The target was a bacterial CBS domain-containing protein.

Target sequence: MQRTSDLLKNRTKQIWTIRPEASVFDALKLMAEKEIGALMVVDKKDKVVGIVTERDYARKIILKGKTSVKTPVKDIMTPVAKMYRVKPETLVEDCMVLMTGKHIRHLPVFDKSKFVGIISIGDVVKATISAKDSLIDHLSDYIGGKY

Starting minibinder sequence: SDEEMVLFNLERLLKGMGVSAERRRKNREEARRFARMVAEGIERGTVEELAKSREAVEFMAEILGLSEEEARETVRAFARGAAEELKILQ

Co-folded model of the target and the binder:
């Protein structure tokens, strides 16, 4: 079975951060430039204070009649106290259950108190599909193969 | 340009609402056309009329999987927000 740490070890993805007082517009530009859907929000003392995502923009800016240029990241982010998070040893399947059950697409990973990465629903789905495809292929070979 | 900024915002909305990269690629021309409609509405001061455009509402309904009424409200909110942001960035 795959664990969250397995997803993190094979990635070269840098973790991108933004200040809580930065504009949502700046956060969106960074997400677009780096082709990512989430940023960790880090204060000037490098302490994690939250996570902000494209979903936050869609739900909290557009539906609320706000503009991204006037809204600071801290106003729409999920603060650290409310973040769902996982450990490096958490099973990938359990991450999928959490993401679908809580309607979130990104999970920050903490090794004890240390932030060590972010996994996305895409990472989890890809890994889960590959594992089930392997099981299906094994069962298909056992019962005579089917196409 | 105003169209490019609107398209940037639209792309962020679509991603935030969970539209896959494949679907966004397949609908790139329609998305650009929608962004142009918004930009033109902003230029002409007619952005509030976009929610009455069958073309604009149908695009939003299809791409986001929304009811017609939900799509109309989303078009209205998006276009109004884009107009406000362009004013601020001027």
């Amino acid at each position: 079975m795959q664990r969250t740490s397995d997803l993190l070890k094979n990635r070269t993805k840098q973790i991108w951060t933004i200040r809580p007082e930065a504009s949502v517009f700046d956060a969106l530009k960074l997400m677009a430039e780096k082709e990512i859907g989430a940023l960790m929000v880090v204060d000037k003392k490098d302490k994690v204070v939250g996570i902000v995502t494209e979903r936050d923009y869609a739900r909290k800016i557009i539906l609320k009649g706000k503009t991204s240029v006037k809204t600071p990241v801290k106003d729409i982010m999920t603060p650290v106290a409310k973040m769902y998070r996982v450990k490096p040893e958490t099973l990938v399947e359990d991450c999928m259950v959490l993401m679908t059950g809580k309607h979130i697409r990104h999970l920050p990973v903490f090794d004890k108190s240390k932030f060590v990465g972010i996994i996305s629903i895409g990472d989890v789905v890809k890994a889960t599909i590959s594992a089930k495809d392997s099981l299906i292929d094994h069962l298909s070979d056992y019962i005579g193969g089917k196409y | 340009s105003d169209e490019e900024m609107v398209l940037f915002n639209l792309e962020r909305l679509l991603k935030g609402m969970g539209v896959s990269a494949e679907r966004r690629r397949k609908n790139r021309e329609e998305a650009r056309r929608f962004a142009r409609m918004v930009a033109e509405g902003i230029e002409r001061g007619t952005v509030e009329e976009l929610a009455k455009s069958r073309e604009a509402v149908e695009f939003m309904a299809e791409i986001l999987g929304l009811s017609e009424e939900e799509a109309r409200e989303t078009v209205r909110a998006f276009a109004r927000g884009a107009a406000e942001e362009l004013k601020i960035l001027q």

Every structure and effect reported here came from computational prediction, not measurement.

## K15R

K15R, in binder helix 1, was predicted to be strongly beneficial. Like lysine, arginine lay against target Glu54 and formed a salt bridge with it, but the backbone at position 15 now also hydrogen-bonded to target Arg105. The gain may have come from a better-seated main chain, since the charge was unchanged. Arg15 was carried forward.

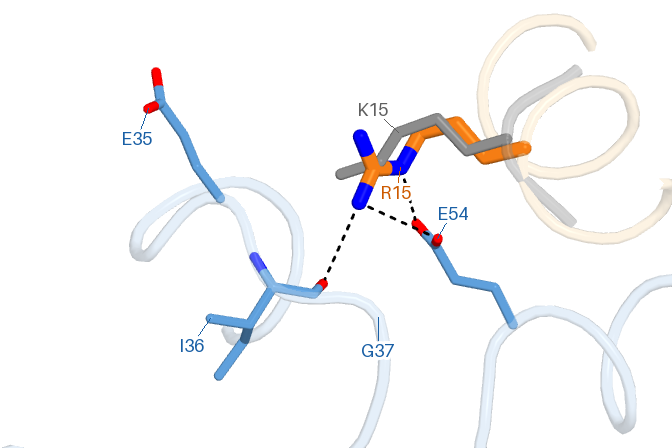
K15R, with the old side chain in gray, the new one in orange, and target Glu35, Ile36, Gly37 and Glu54 in blue. These views use one predicted model apiece and draw its polar contacts as dashes; the text goes by what most predictions agree on, which may be fewer bonds.

## I88Q

With I88Q, in binder helix 5, computed binding went up. Isoleucine had touched target Thr67, Val69 and Lys70. Glutamine gave up Val69, stayed against the other two and added a hydrogen bond to Thr67. An amide may suit these polar neighbors better than a hydrocarbon does. K15R+I88Q became the best design so far.

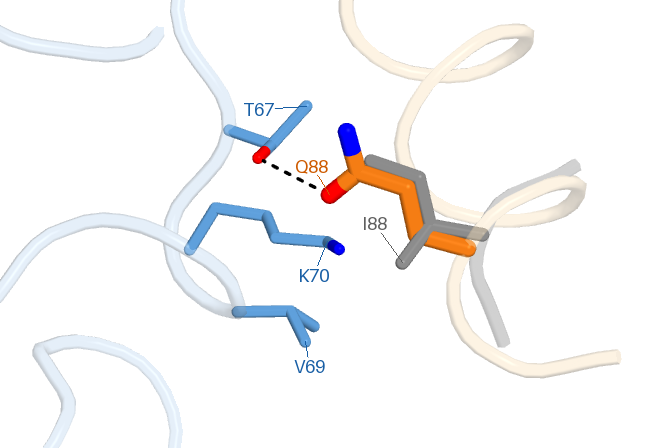
I88Q beside target Thr67, Val69 and Lys70.

## G16D

G16D, in helix 1, was predicted to be strongly deleterious. The glycine backbone had hydrogen-bonded to target Arg105, and the mutant could not be placed reliably on the target. Such a close backbone approach may leave no room for a side chain. Gly16 was kept.

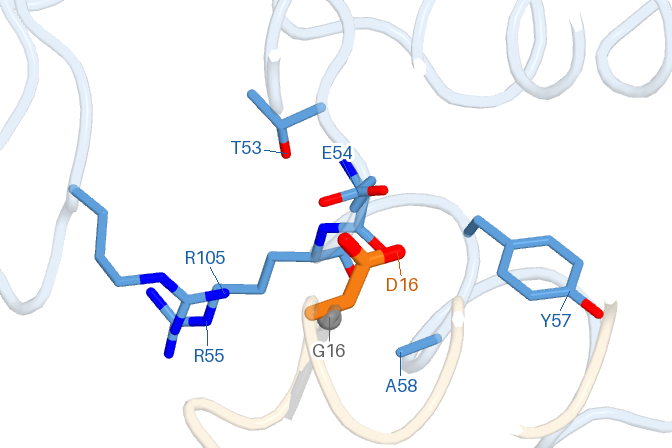
The G16D mutant laid onto the earlier design's pose, near target Glu54, Arg55, Tyr57, Ala58 and Arg105.

## E85I

Computed binding fell sharply with E85I, in helix 5. Glutamate had rested against target Thr67, Ser68 and Val69, hydrogen-bonding to both the backbone and side chain of Ser68. Isoleucine, whose side chain cannot make such bonds, touched target Phe25 instead, and binder Gln88 lost its hold on Thr67. One hydrophobic contact apparently could not replace the polar network, and the change was dropped.

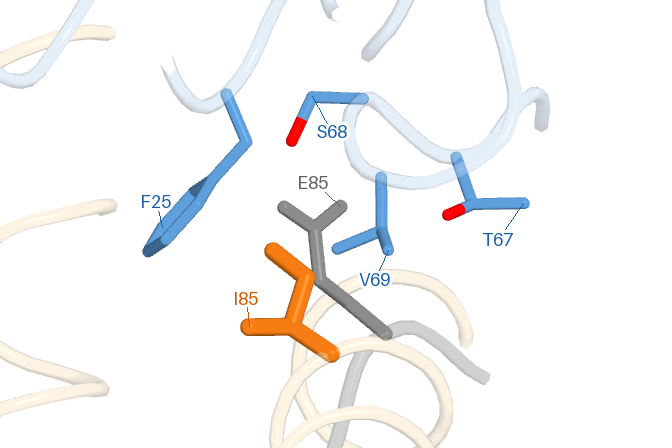
E85I with target Phe25, Thr67, Ser68 and Val69.

## R15L

R15L was predicted to be neutral relative to the best design so far. Leucine lost the salt bridge to target Glu54 but still lay against that residue, and the backbone hydrogen bond to target Arg105 survived. This suggested that packing and backbone placement mattered more here than positive charge. Arg15 stayed.

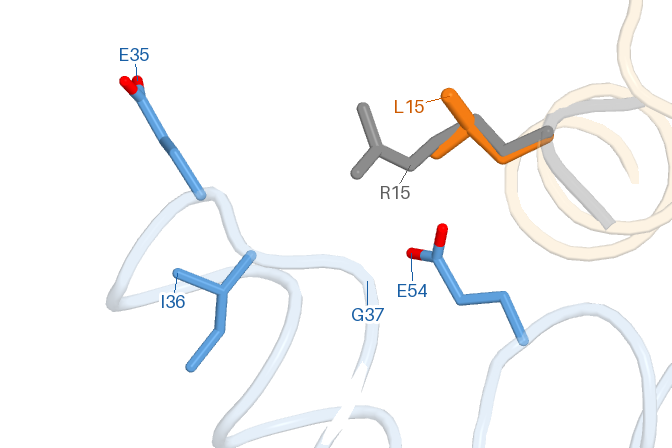
R15L near target Glu35, Ile36, Gly37 and Glu54.

## F8L

The helix 1 change F8L lowered computed binding by a large margin. The phenylalanine ring had covered target Leu28, Lys29 and Ala32, whereas leucine found no stable contact. Binder Gly16 also lost its bond to target Arg105, and binder Glu85 its packing against target Thr67. Leucine was probably too small to span this helical patch and steady the binder, so Phe8 was retained.

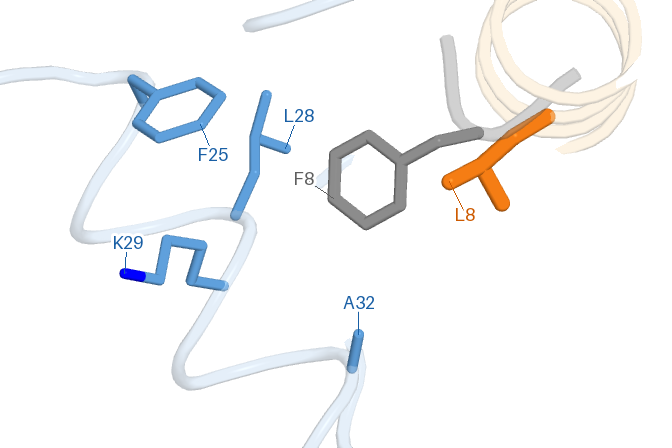
F8L facing target Phe25, Leu28, Lys29 and Ala32.

## M17W

M17W, also in helix 1, was predicted to be highly deleterious. Methionine had reached target Ala58 and Leu63, but tryptophan met only Ala58. In helix 5, binder Ala77 gained contact with target Ile62, while Glu85 stopped packing against target Thr67 and Ser68, and Gln88 lost its hydrogen bond to Thr67. The rigid indole may have shifted the binder where a flexible chain had fitted. Met17 was kept.

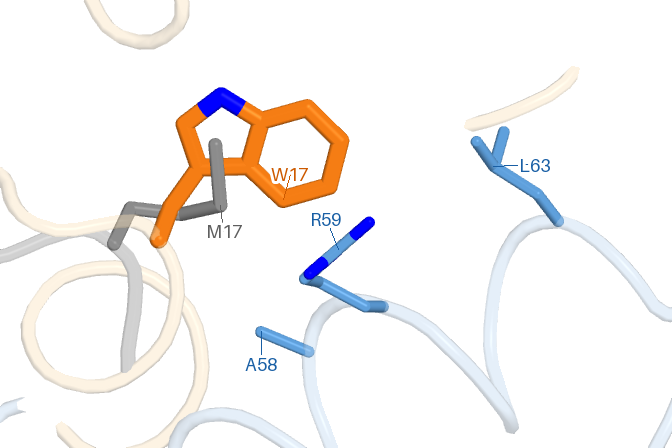
M17W with target Ala58, Arg59 and Leu63.

## G16R

For G16R, computed binding went down steeply. Glycine had offered its backbone to target Arg105, but with arginine no dependable bound arrangement emerged. Since side chains of both charges had now failed, crowding seemed a likelier cause than electrostatics. The mutant was set aside.

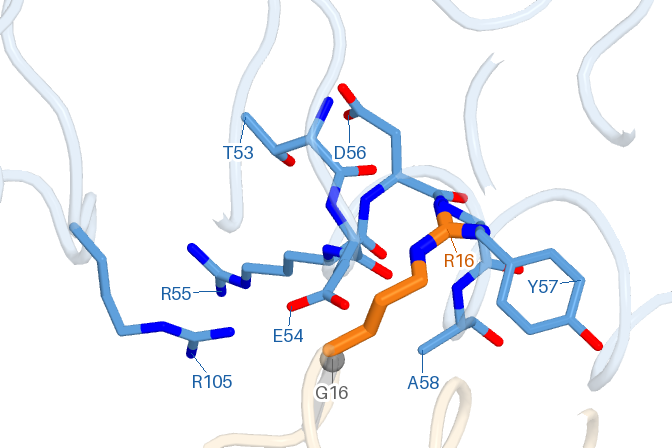
The G16R mutant superimposed on the earlier design's pose, with target Thr53 through Ala58 and Arg105.

## E84V

E84V, in helix 5, was predicted to be deleterious. Valine touched target Thr67 just as glutamate had, so the contacts did not explain the decline. One possibility was that valine, being beta-branched, sat poorly in the helix. The change was not adopted.

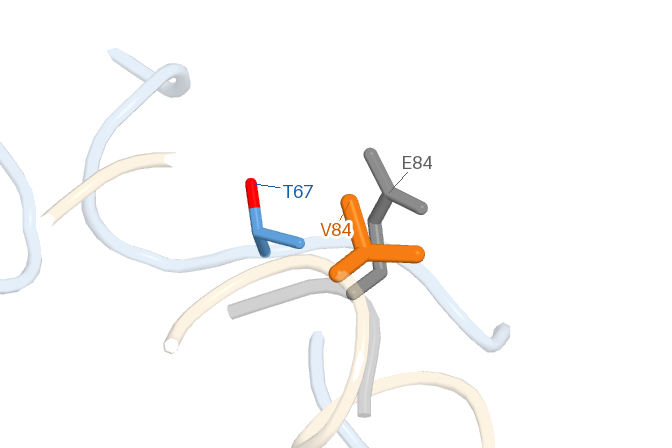
E84V next to target Thr67.

## R12L

A large drop in computed binding followed R12L, in helix 1. Arginine had lain along target Leu28 and Tyr57 while forming a salt bridge with Glu54. Leucine preserved the packing but not the charge pair. In addition, binder Met5 came away from target Phe25, and binder Phe8 from target Leu28 and Lys29. Arg12, which seemed to help hold this stretch of helix in place, was retained.

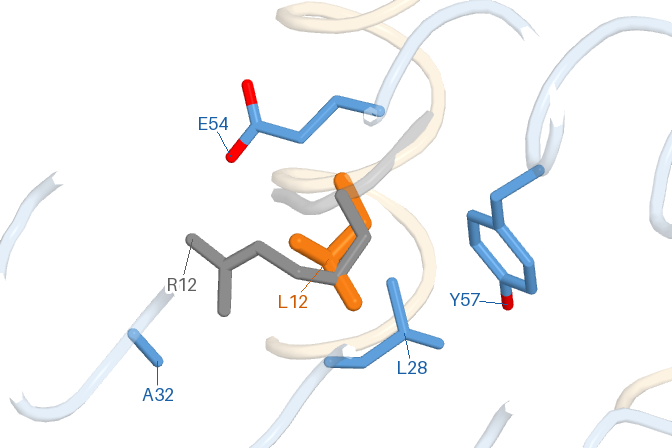
R12L among target Leu28, Ala32, Glu54 and Tyr57.

## R12Q

R12Q was predicted to be deleterious. Glutamine also maintained contact with target Leu28 and Tyr57 and forfeited the Glu54 salt bridge, though without the wider losses seen with leucine. Both uncharged replacements thus pointed to a role for the positive charge at position 12. Arginine again stayed.

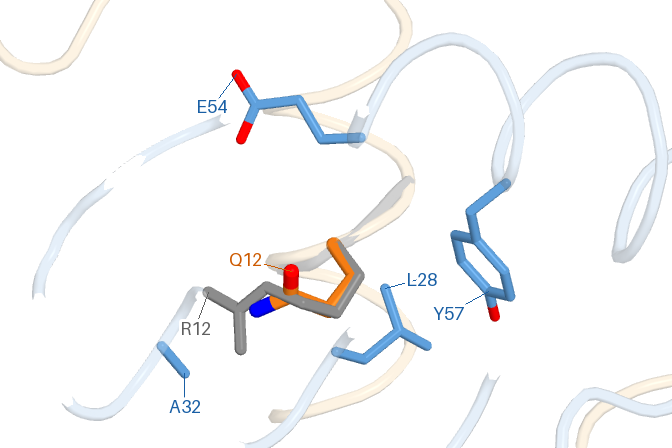
R12Q with target Leu28, Ala32, Glu54 and Tyr57.

## T74I

Computed binding was much lower with T74I, in helix 5. Threonine had only grazed target Leu63, and isoleucine settled against it. However, binder Phe78 parted from target Ile62, and binder Glu85 no longer packed against target Ser68. The extra bulk may have propped the helix away from more useful contacts. Thr74 was kept.

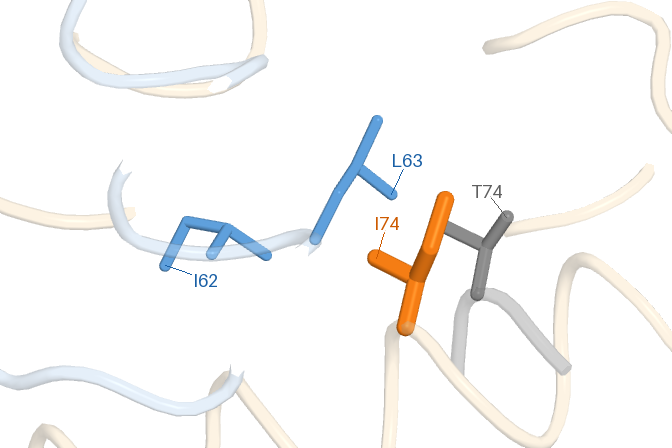
T74I beside target Ile62 and Leu63.

## E84D

E84D left computed binding essentially unchanged. Aspartate carried the same charge but, being shorter, hardly reached target Thr67, against which glutamate had rested. That contact therefore appeared to contribute little. The best design so far remained K15R+I88Q.

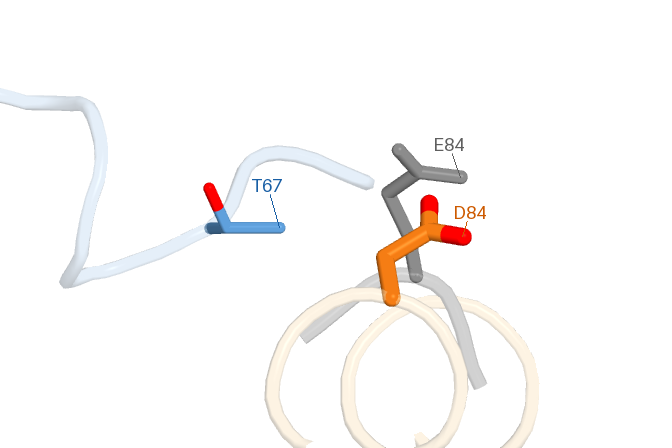
E84D near target Thr67.

## E85D

The E85D change was predicted to be deleterious. Aspartate retained the hydrogen bonds to target Ser68 and the contact with Val69, and added a bond to the Val69 backbone, but no longer packed against Thr67 or Ser68. Binder Phe8 gained target Phe25, while binder Gln88 lost both its bond and its packing with Thr67. The shorter acid may have reached its partners only by repositioning helix 5. Glu85 stayed.

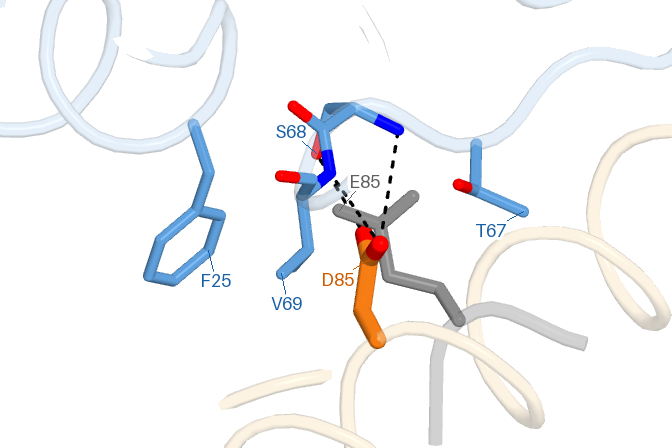
E85D alongside target Phe25, Thr67, Ser68 and Val69.

## R15D

R15D sent computed binding far down. Aspartate still touched target Glu54, but the salt bridge gave way to two negative charges close together, and the backbone bond to target Arg105 disappeared. Given that uncharged leucine had been tolerated, repulsion and the lost backbone bond were the likely causes. The change was discarded.

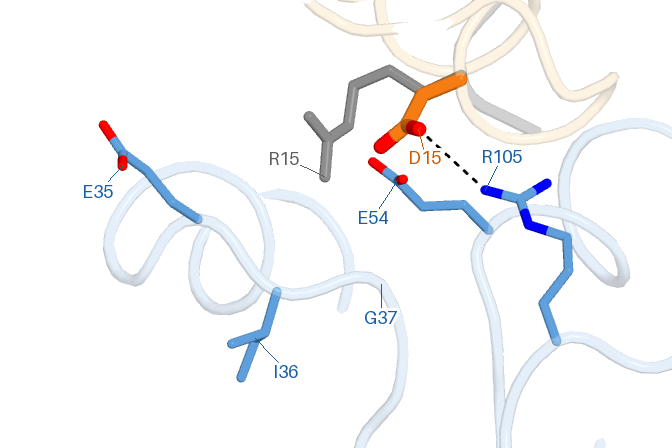
R15D with target Glu35, Ile36, Gly37, Glu54 and Arg105.

## E84A

E84A was predicted to be beneficial. Alanine only brushed target Thr67, where glutamate had made fuller contact, and binder Gln88 lost its hydrogen bond to that residue, so the contacts did not account for the gain. Alanine's strong preference for helices was a possible reason, consistent with valine's poor result, although aspartate, also a weak helix former, had been neutral. K15R+E84A+I88Q became the best design so far.

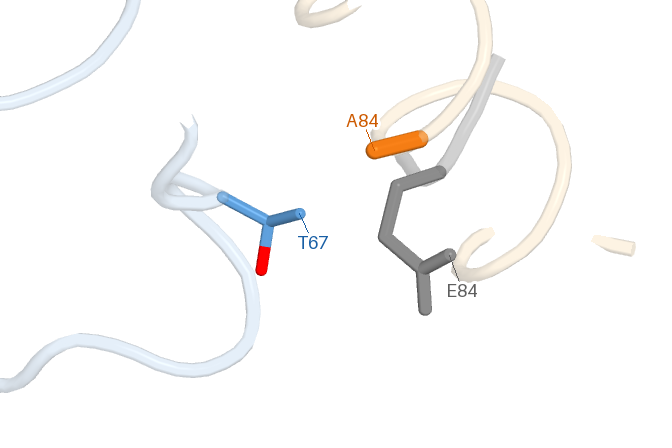
E84A beside target Thr67.

## A77W

With A77W, in helix 5, computed binding dropped heavily. Alanine had sat against target Leu63, whereas tryptophan met target Gly65. Binder Met17 picked up Leu63, but binder Leu13 lost it, Phe8 lost target Lys29, and Gln88 lost target Thr67. Losses on both helices suggested that the large ring had displaced the binder. Ala77 was retained.

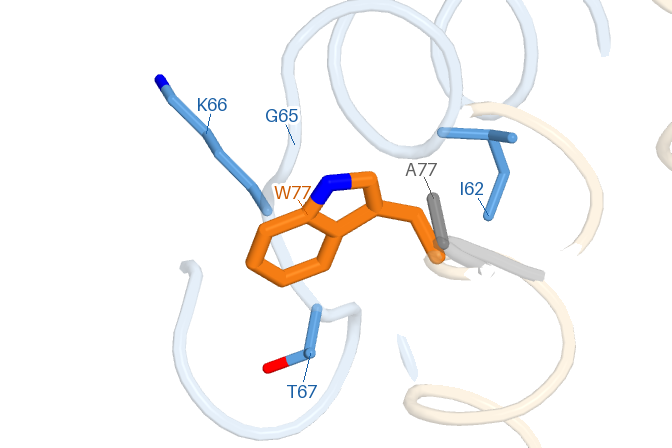
A77W, with the old binder laid onto the new pose, near target Ile62, Gly65, Lys66 and Thr67.

## Final design

The best design overall was K15R+E84A+I88Q. Its computed binding was far above that of the starting design, and its interface was predicted with confidence.

Final sequence: SDEEMVLFNLERLLRGMGVSAERRRKNREEARRFARMVAEGIERGTVEELAKSREAVEFMAEILGLSEEEARETVRAFARGAAAELKQLQ

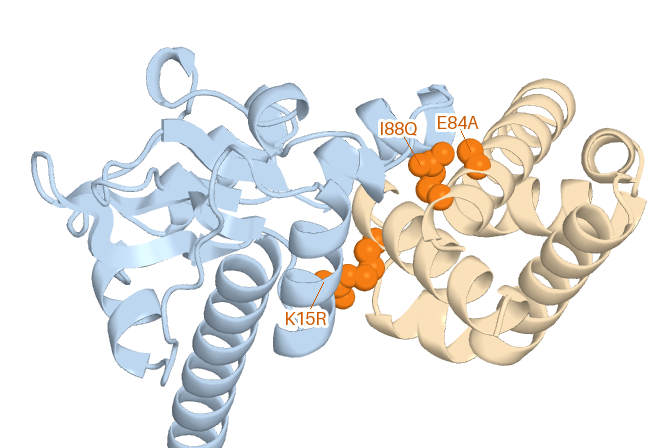
The whole final complex, with the target in pale blue, the binder in pale orange, and side chains that differ from the start as orange spheres.

## What the predictions favored

On binder helix 1, the predictions favored an aromatic ring at position 8, over target Leu28, Lys29 and Ala32, and arginine at 12, combining contact with target Leu28 and Tyr57 with a salt bridge to Glu54. Position 15 did best with arginine or leucine, both of which allowed a backbone bond to target Arg105. Position 16, which bonded to the same residue, did best as glycine.

Around target Ala58, Ile62 and Leu63, the preferred design used flexible Met17 and small Thr74 and Ala77. Binder Leu13 and Phe78 added hydrophobic contacts there, as did Met5 and Leu89 at target Phe25, but these positions were not varied. Further along helix 5, the predictions favored alanine at 84, the full reach of glutamate at 85 for bonding to target Ser68, and glutamine at 88, although its hydrogen bond appeared dispensable.

The predictions argued against a negative charge at binder position 15, charged side chains at 16, an uncharged residue at 12, leucine at 8, valine at 84, and a shorter or hydrophobic residue at 85. They also disfavored added bulk at 17, 74 or 77, where each new contact came with the loss of others across the interface.